# Side-chain changes in a minibinder against a Chitinimonas cytochrome

A leucine on a loop between two strands marked this site, beside a stretch of sheet rich in tyrosine. The target was a c-type cytochrome from Chitinimonas, possibly a single domain of it, and the binder was a 64-residue miniprotein. All structures and binding effects here, however believable, were computed rather than measured.

Target sequence: MKTVFLGGMALLVLWQSDVQAASVDNGRHVFEGNCAVCHGTPPDNLIRPKVMIAADNPNAIRNAFNIQPQMSFLNGAFTDSELRDIAKYLAKPTTTDSDRLFDWGQATYPELLSGAPLAGTALGYYYRYYPITNVFVGTQNRDVFFYDPSQPGDPLNLGSMDSFLLLAEPAGY

Starting binder: MREIEKYETFENSDAKILIIVYVDDDQDIDDPDEEFPVDMIILDADGEEKLRMKLTAKRKYIDL

That leucine, the target's Leu123, was initially met by binder residues including Ile19, Val38, Ala57 and Tyr61. The binder's fourth strand laid Leu51, Met53 and Leu55 across a patch containing the target's Phe136, Tyr147 and Pro149. Each round altered the parent sequence, meaning the best binder so far, and was compared with it.

## Round 1: p.Ile19His and p.Leu51Phe

With p.Ile19His and p.Leu51Phe, the binder came out far behind in the prediction. No reliable pose emerged. Binder Ile19 had rested on target Leu123, and Leu51 on the target's Tyr129, Asn134, Phe136 and Pro149. One hydrophobic contact became more polar and the other bulkier, so this round alone could not assign blame.

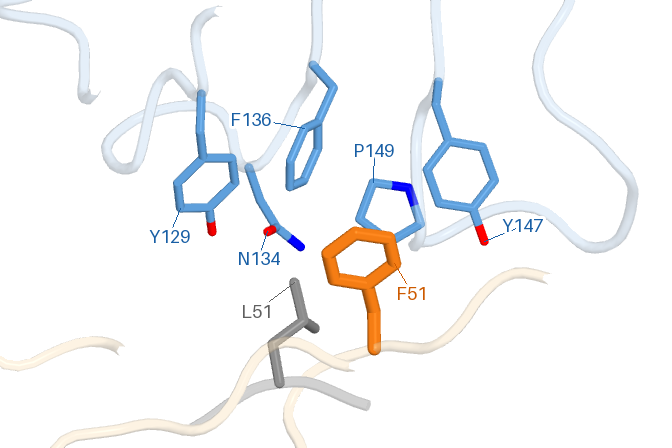
The p.Leu51Phe change, old side chain gray and new orange, with target Tyr129, Phe136, Tyr147 and Pro149 in blue. Throughout, dashed lines are the polar contacts of just the one model drawn; a bond that most other predictions lack is treated as absent in the text.

## Round 2: p.Lys58Glu and p.Leu64Asn

The pair p.Lys58Glu and p.Leu64Asn underperformed in silico, and its placement was uncertain. It reversed a charge on the fourth strand and made the terminal residue polar. Neither position had held a steady target contact, so the contacts did not explain the loss.

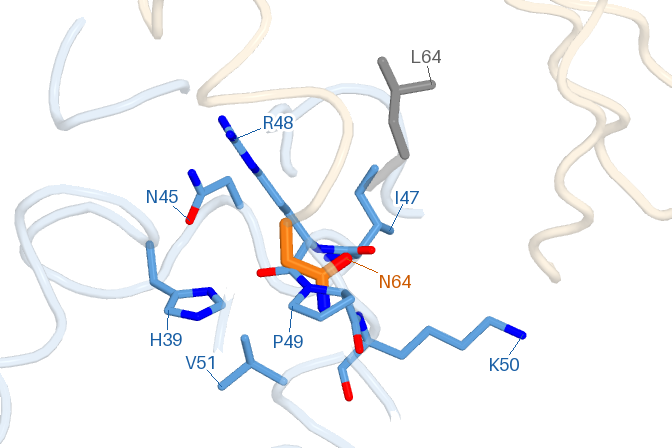
The p.Leu64Asn change, overlaid on the parent's pose, near target His39, Asn45 and Arg48.

## Round 3: p.Val38Leu and p.Lys60Ser

Combining p.Val38Leu and p.Lys60Ser was predicted to weaken binding greatly, leaving no dependable pose. Binder Val38 had leaned on target Leu123 from the third strand, while Lys60 had no stable partner. Leucine is longer and favors strands less than valine, so it may have fitted poorly.

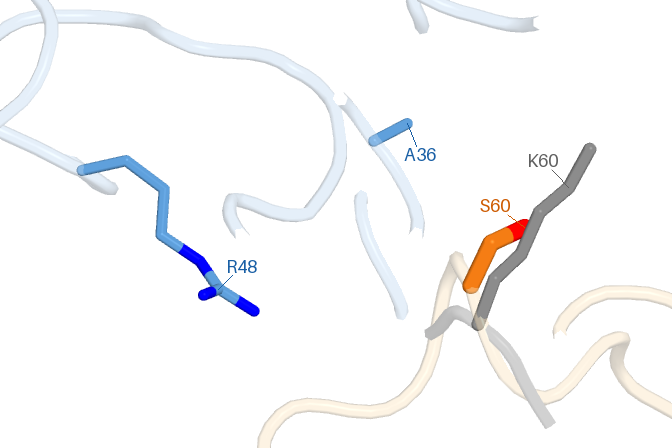
The p.Lys60Ser change with target Ala36 and Arg48.

## Round 4: p.Glu11Gln, p.Val38Ala and p.Lys58Glu

The variant carrying p.Glu11Gln, p.Val38Ala and p.Lys58Glu was a much poorer predicted binder. It could not be placed with confidence. Binder Glu11 had formed a backbone hydrogen bond with target Ala119, which glutamine could in principle keep. Alanine at 38 offered less surface to target Leu123, hinting alongside round 3 that valine's size suited this spot, though neither round isolated it.

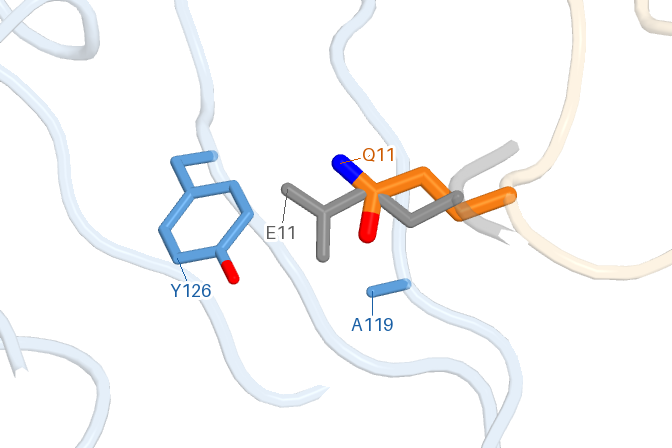
The p.Glu11Gln change beside target Ala119 and Tyr126.

## Round 5: p.Phe10Tyr and p.Asp63Ile

Together, p.Phe10Tyr and p.Asp63Ile came out behind in the prediction, without a settled pose. Binder Phe10 had nestled against the target's Leu118, Tyr127 and Tyr129, where an added hydroxyl might have been costly to bury. Asp63 had made no lasting contact.

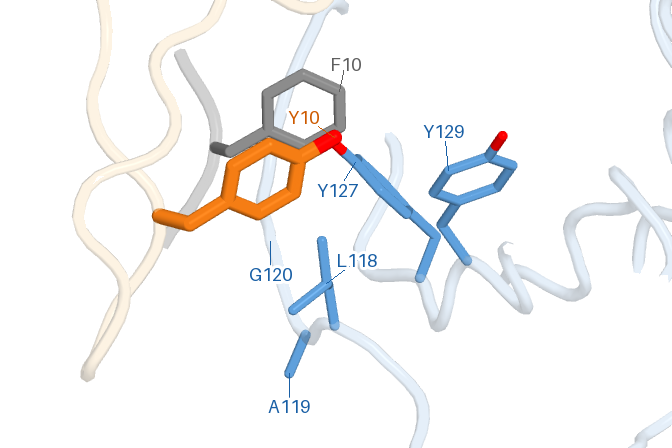
The p.Phe10Tyr change among target Leu118, Tyr127 and Tyr129.

## Round 6: p.Glu8Phe, p.Glu11Gln and p.Tyr61Asn

Introducing p.Glu8Phe, p.Glu11Gln and p.Tyr61Asn made the binder underperform badly in silico. Binder Glu8 had only grazed target Thr121, and Glu11 had bonded to target Ala119. Tyr61 had covered the target's Leu123, Gly124 and Gln140, an area asparagine was too small to match. With the new arrangement unresolved, the cause stayed open.

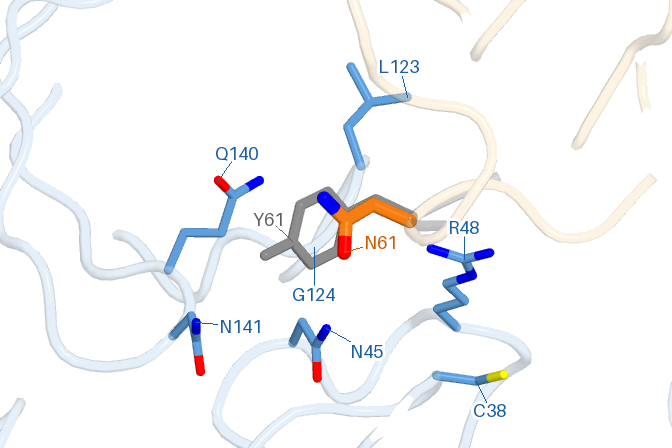
The p.Tyr61Asn change, overlaid on the parent's pose, near target Leu123, Gly124 and Gln140.

## Round 7: p.Phe10Gln, p.Lys60Ile and p.Asp63Pro

A large drop in binding was predicted for p.Phe10Gln with p.Lys60Ile and p.Asp63Pro, and no convincing pose remained. Of these binder positions, only 10 had engaged the target steadily. Trading its ring for an amide plausibly cost hydrophobic contact with target Leu118 and the nearby tyrosines.

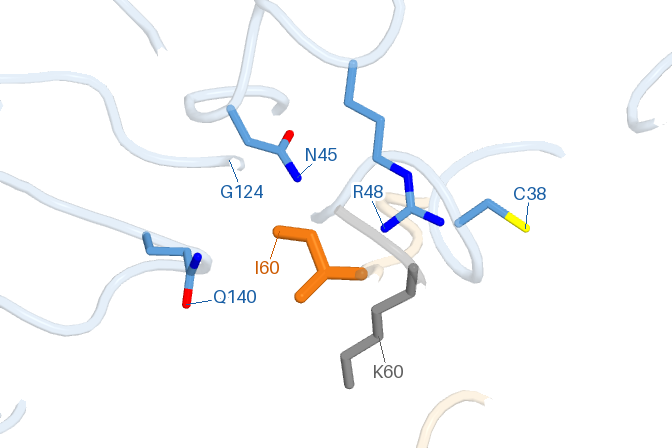
The p.Lys60Ile change, overlaid on the parent's pose, near target Asn45, Arg48 and Gln140.

## Round 8: p.Ile19Met and p.Ile62Arg

The changes p.Ile19Met and p.Ile62Arg gave a far poorer predicted binder, of uncertain orientation. Methionine kept binder position 19 hydrophobic but lacked the branching that may have steadied the second strand against target Leu123. Ile62 had no regular target partner, although arginine there could have disturbed the binder itself.

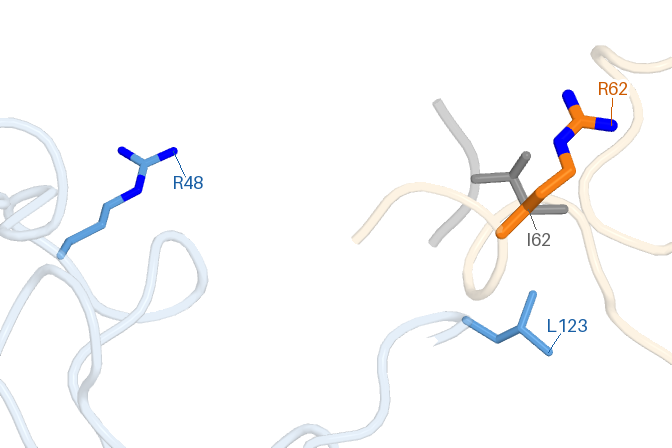
The p.Ile62Arg change with target Arg48 and Leu123.

## Round 9: p.Glu11Phe and p.Asp63Glu

With p.Glu11Phe and p.Asp63Glu, the design fell far behind in the prediction and lacked a trustworthy pose. The change at binder position 63 was conservative and away from steady contacts. Suspicion therefore fell on the bulky ring at 11, in the loop that had met target Ala119.

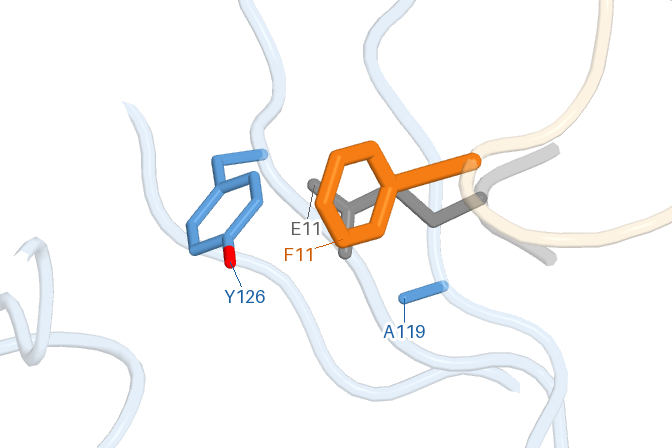
The p.Glu11Phe change beside target Ala119 and Tyr126.

## Round 10: p.Ser13Leu and p.Ile42Leu

Pairing p.Ser13Leu with p.Ile42Leu was predicted to weaken binding, and the complex was poorly defined. Binder Ser13 had brushed target Leu118, and Ile42 had sat against target Tyr129. Both replacements were hydrophobic, suggesting that shape mattered too. The starting binder remained the parent sequence.

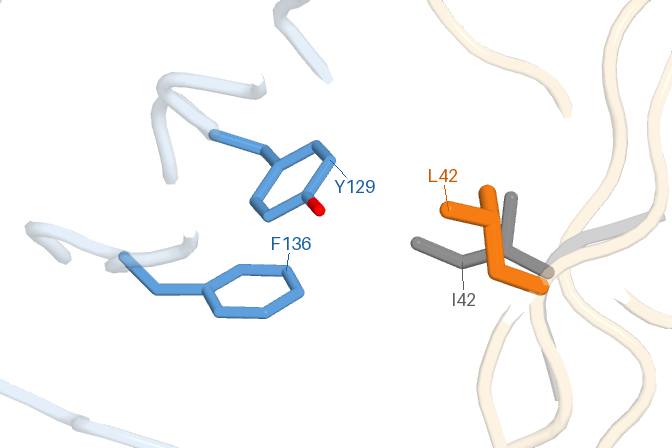
The p.Ile42Leu change with target Tyr129 and Phe136.

## Round 11: p.Leu18Lys, p.Lys50Leu and p.Leu51Phe

The combination of p.Leu18Lys, p.Lys50Leu and p.Leu51Phe outperformed the parent sequence in silico and was carried forward. Binder Phe51 kept the target's Tyr129, Phe136 and Pro149 and reached Tyr147 in place of Asn134, a plausible fit for a ring among aromatic neighbors. Leu50 lightly touched target Tyr129 and Asn134, while Lys18 had no steady contact.

The pose shifted. Binder Met53 moved from target Pro149 to Pro155, Leu55 gained target Leu123 and Tyr125, and Glu11 lost its hold on target Ala119. No single change could claim the gain, but Phe51, also present in round 1, was evidently acceptable in this company.

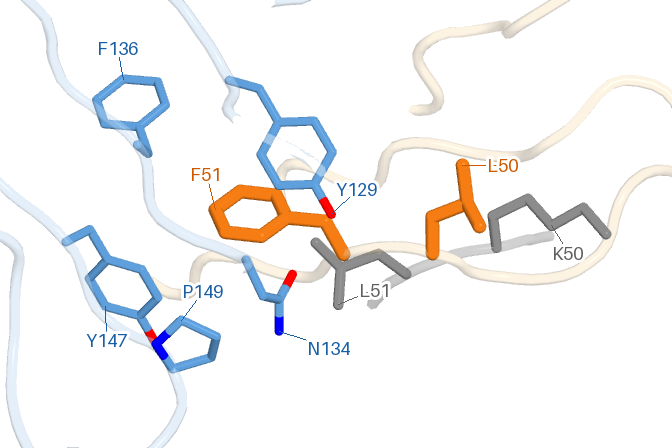
The p.Leu51Phe and p.Lys50Leu changes with target Tyr129, Asn134, Phe136, Tyr147 and Pro149.

## Round 12: p.Ile4Phe, p.Thr56Lys and p.Tyr61Asp

Adding p.Ile4Phe, p.Thr56Lys and p.Tyr61Asp was predicted to weaken binding sharply. No pose could be trusted. Binder Ile4 had lacked a steady contact, Thr56 had skimmed target Asp154, and Tyr61 had lain over the target's Leu123, Gly124 and Gln140. Any attraction between the new lysine and target Asp154 did not rescue the variant.

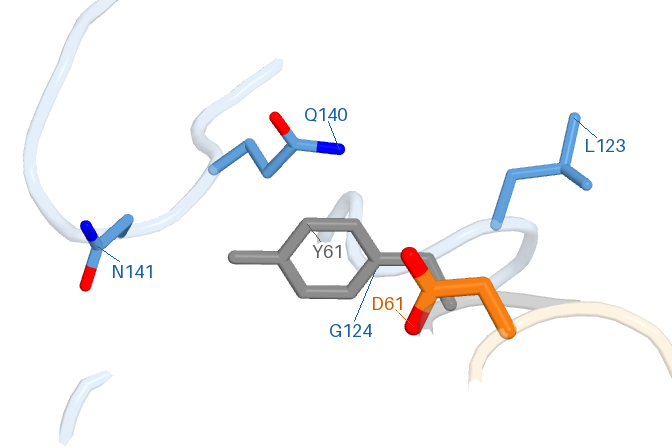
The p.Tyr61Asp change, overlaid on the parent's pose, near target Leu123, Gly124 and Gln140.

## Round 13: p.Met40Phe and p.Tyr61Asp

The variant with p.Met40Phe and p.Tyr61Asp was a better predicted binder and became the parent sequence. Binder Met40 had touched the target's Ala122, Leu123, Tyr127 and Phe136. Phe40 concentrated on the two aromatics, where a rigid ring may have fitted better than a flexible chain. Asp61 retained target Leu123 and Gly124 but gave up Gln140, so a ring at 61 was not essential.

Elsewhere, binder Ala57 picked up target Leu123, and Leu55 left target Pro155. The result also suggested that Asp61 alone had not caused the loss in round 12.

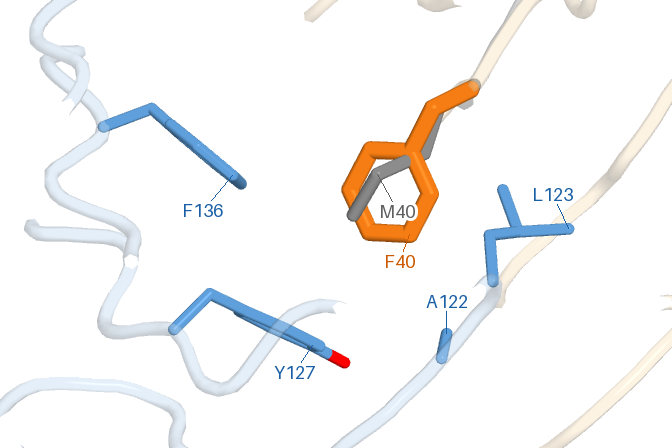
The p.Met40Phe change among target Ala122, Leu123, Tyr127 and Phe136.

## Round 14: p.Glu3Lys and p.Lys54Ser

With p.Glu3Lys and p.Lys54Ser, the binder came out ahead in the prediction, and both were kept. Binder position 3 made no steady contact either way. Lys54 had grazed target Pro155, whereas Ser54 lightly met the target's Tyr147, Gly153, Asp154 and Pro155, perhaps because a short side chain let that loop approach. Binder Phe40 gained target Ala122, while Ile19 and Ala57 eased away from target Leu123. These small shifts explained the gain only weakly.

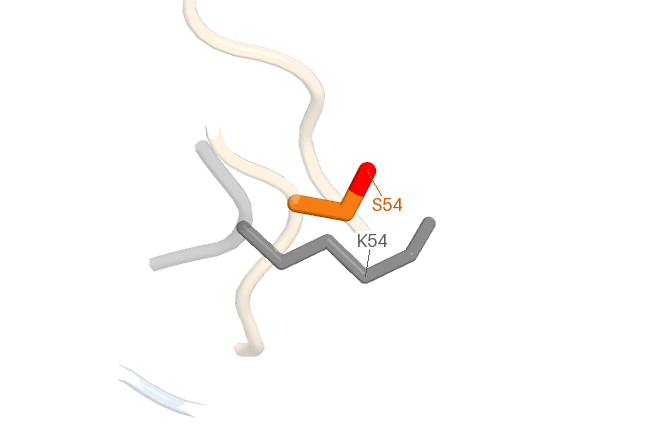
The p.Lys54Ser change, with no target residue near enough to be drawn.

## Round 15: p.Ile19His, p.Asp33Glu and p.Ser54Lys

The set p.Ile19His, p.Asp33Glu and p.Ser54Lys underperformed heavily in silico. Binder His19 pressed on target Leu123, which Ile19 had by then only brushed. Lys54 kept just a faint touch on target Pro155, and Glu33 had no steady partner.

Binder Phe40 lost target Ala122 and Leu123, and Ser13 lost target Leu118. Binder Phe51 gained target Val135 and the Thr56 backbone bonded to target Gln140, but these apparently did not compensate.

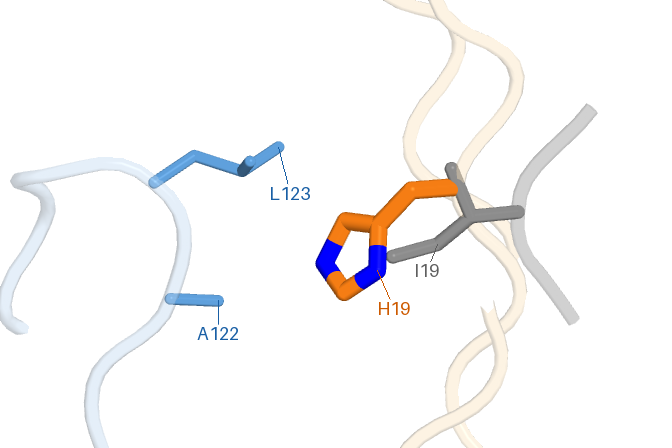
The p.Ile19His change beside target Ala122 and Leu123.

## Round 16: p.Ile19His and p.Ser54Lys

On their own, p.Ile19His and p.Ser54Lys also gave a much poorer predicted binder, so the drop did not require p.Asp33Glu. Binder His19 again met target Leu123, and Lys54 only skimmed target Pro155. Hydrogen bonds appeared from binder Glu8 to target Tyr127 and from the Thr56 backbone to target Gln140. However, binder Phe10, Ser13 and Phe40 lost target Tyr127, Leu118 and Ala122, respectively.

Every His19 variant had fared badly, whereas Lys54 had belonged to earlier parent sequences. The polar ring was thus the likelier culprit, though it was never tested alone.

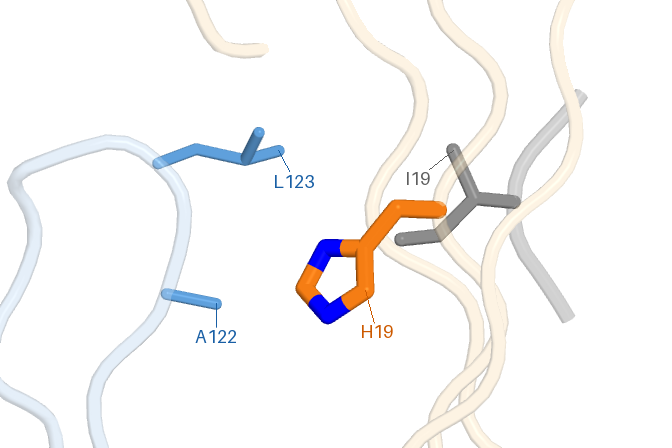
The p.Ile19His change with target Ala122 and Leu123.

## The resulting design

The round 14 design was the best overall, a far better predicted binder than the start, with a confidently modelled interface. It carried p.Glu3Lys, p.Leu18Lys, p.Met40Phe, p.Lys50Leu, p.Leu51Phe, p.Lys54Ser and p.Tyr61Asp.

Final binder: MRKIEKYETFENSDAKIKIIVYVDDDQDIDDPDEEFPVDFIILDADGEELFRMSLTAKRKDIDL

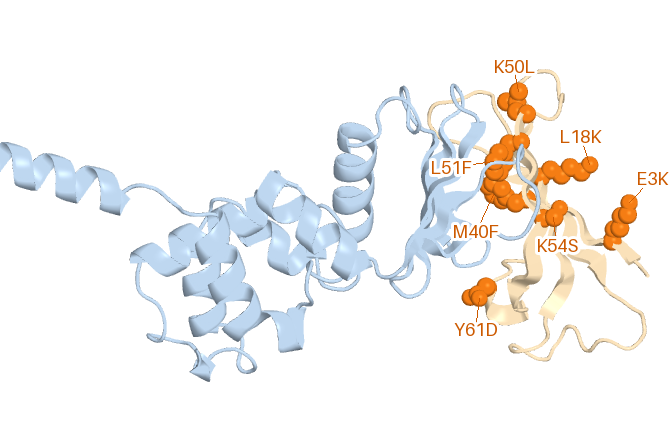
The whole final complex, target pale blue and binder pale orange, with side chains that differ from the start as orange spheres.

## What the predictions favored

The predictions favored hydrophobic coverage of the target's aromatic sheet, with phenylalanine at binder positions 10, 40 and 51. Phe10 covered the target's Leu118, Ala119 and Tyr127, Phe40 bridged its Ala122 and Leu123 to Tyr127 and Phe136, and Phe51 spanned its Tyr129, Asn134, Phe136, Tyr147 and Pro149.

Aliphatic or flexible nonpolar side chains completed the interface: binder Val38 and Leu55 at target Leu123, Ile42 at target Tyr129, and Met53 at target Phe136, Tyr147 and Pro155. At the margins, the backbone of binder Leu50 bonded to target Asn134, and small polar residues suited binder positions 13, 54 and 61.

The predictions argued against polar groups at binder position 10, histidine or methionine at 19, resizing Val38, and leucine at 42, although all were tested alongside other changes. New hydrogen bonds did not appear to repay lost hydrophobic contact around the target's Leu118, Ala122 and Tyr127.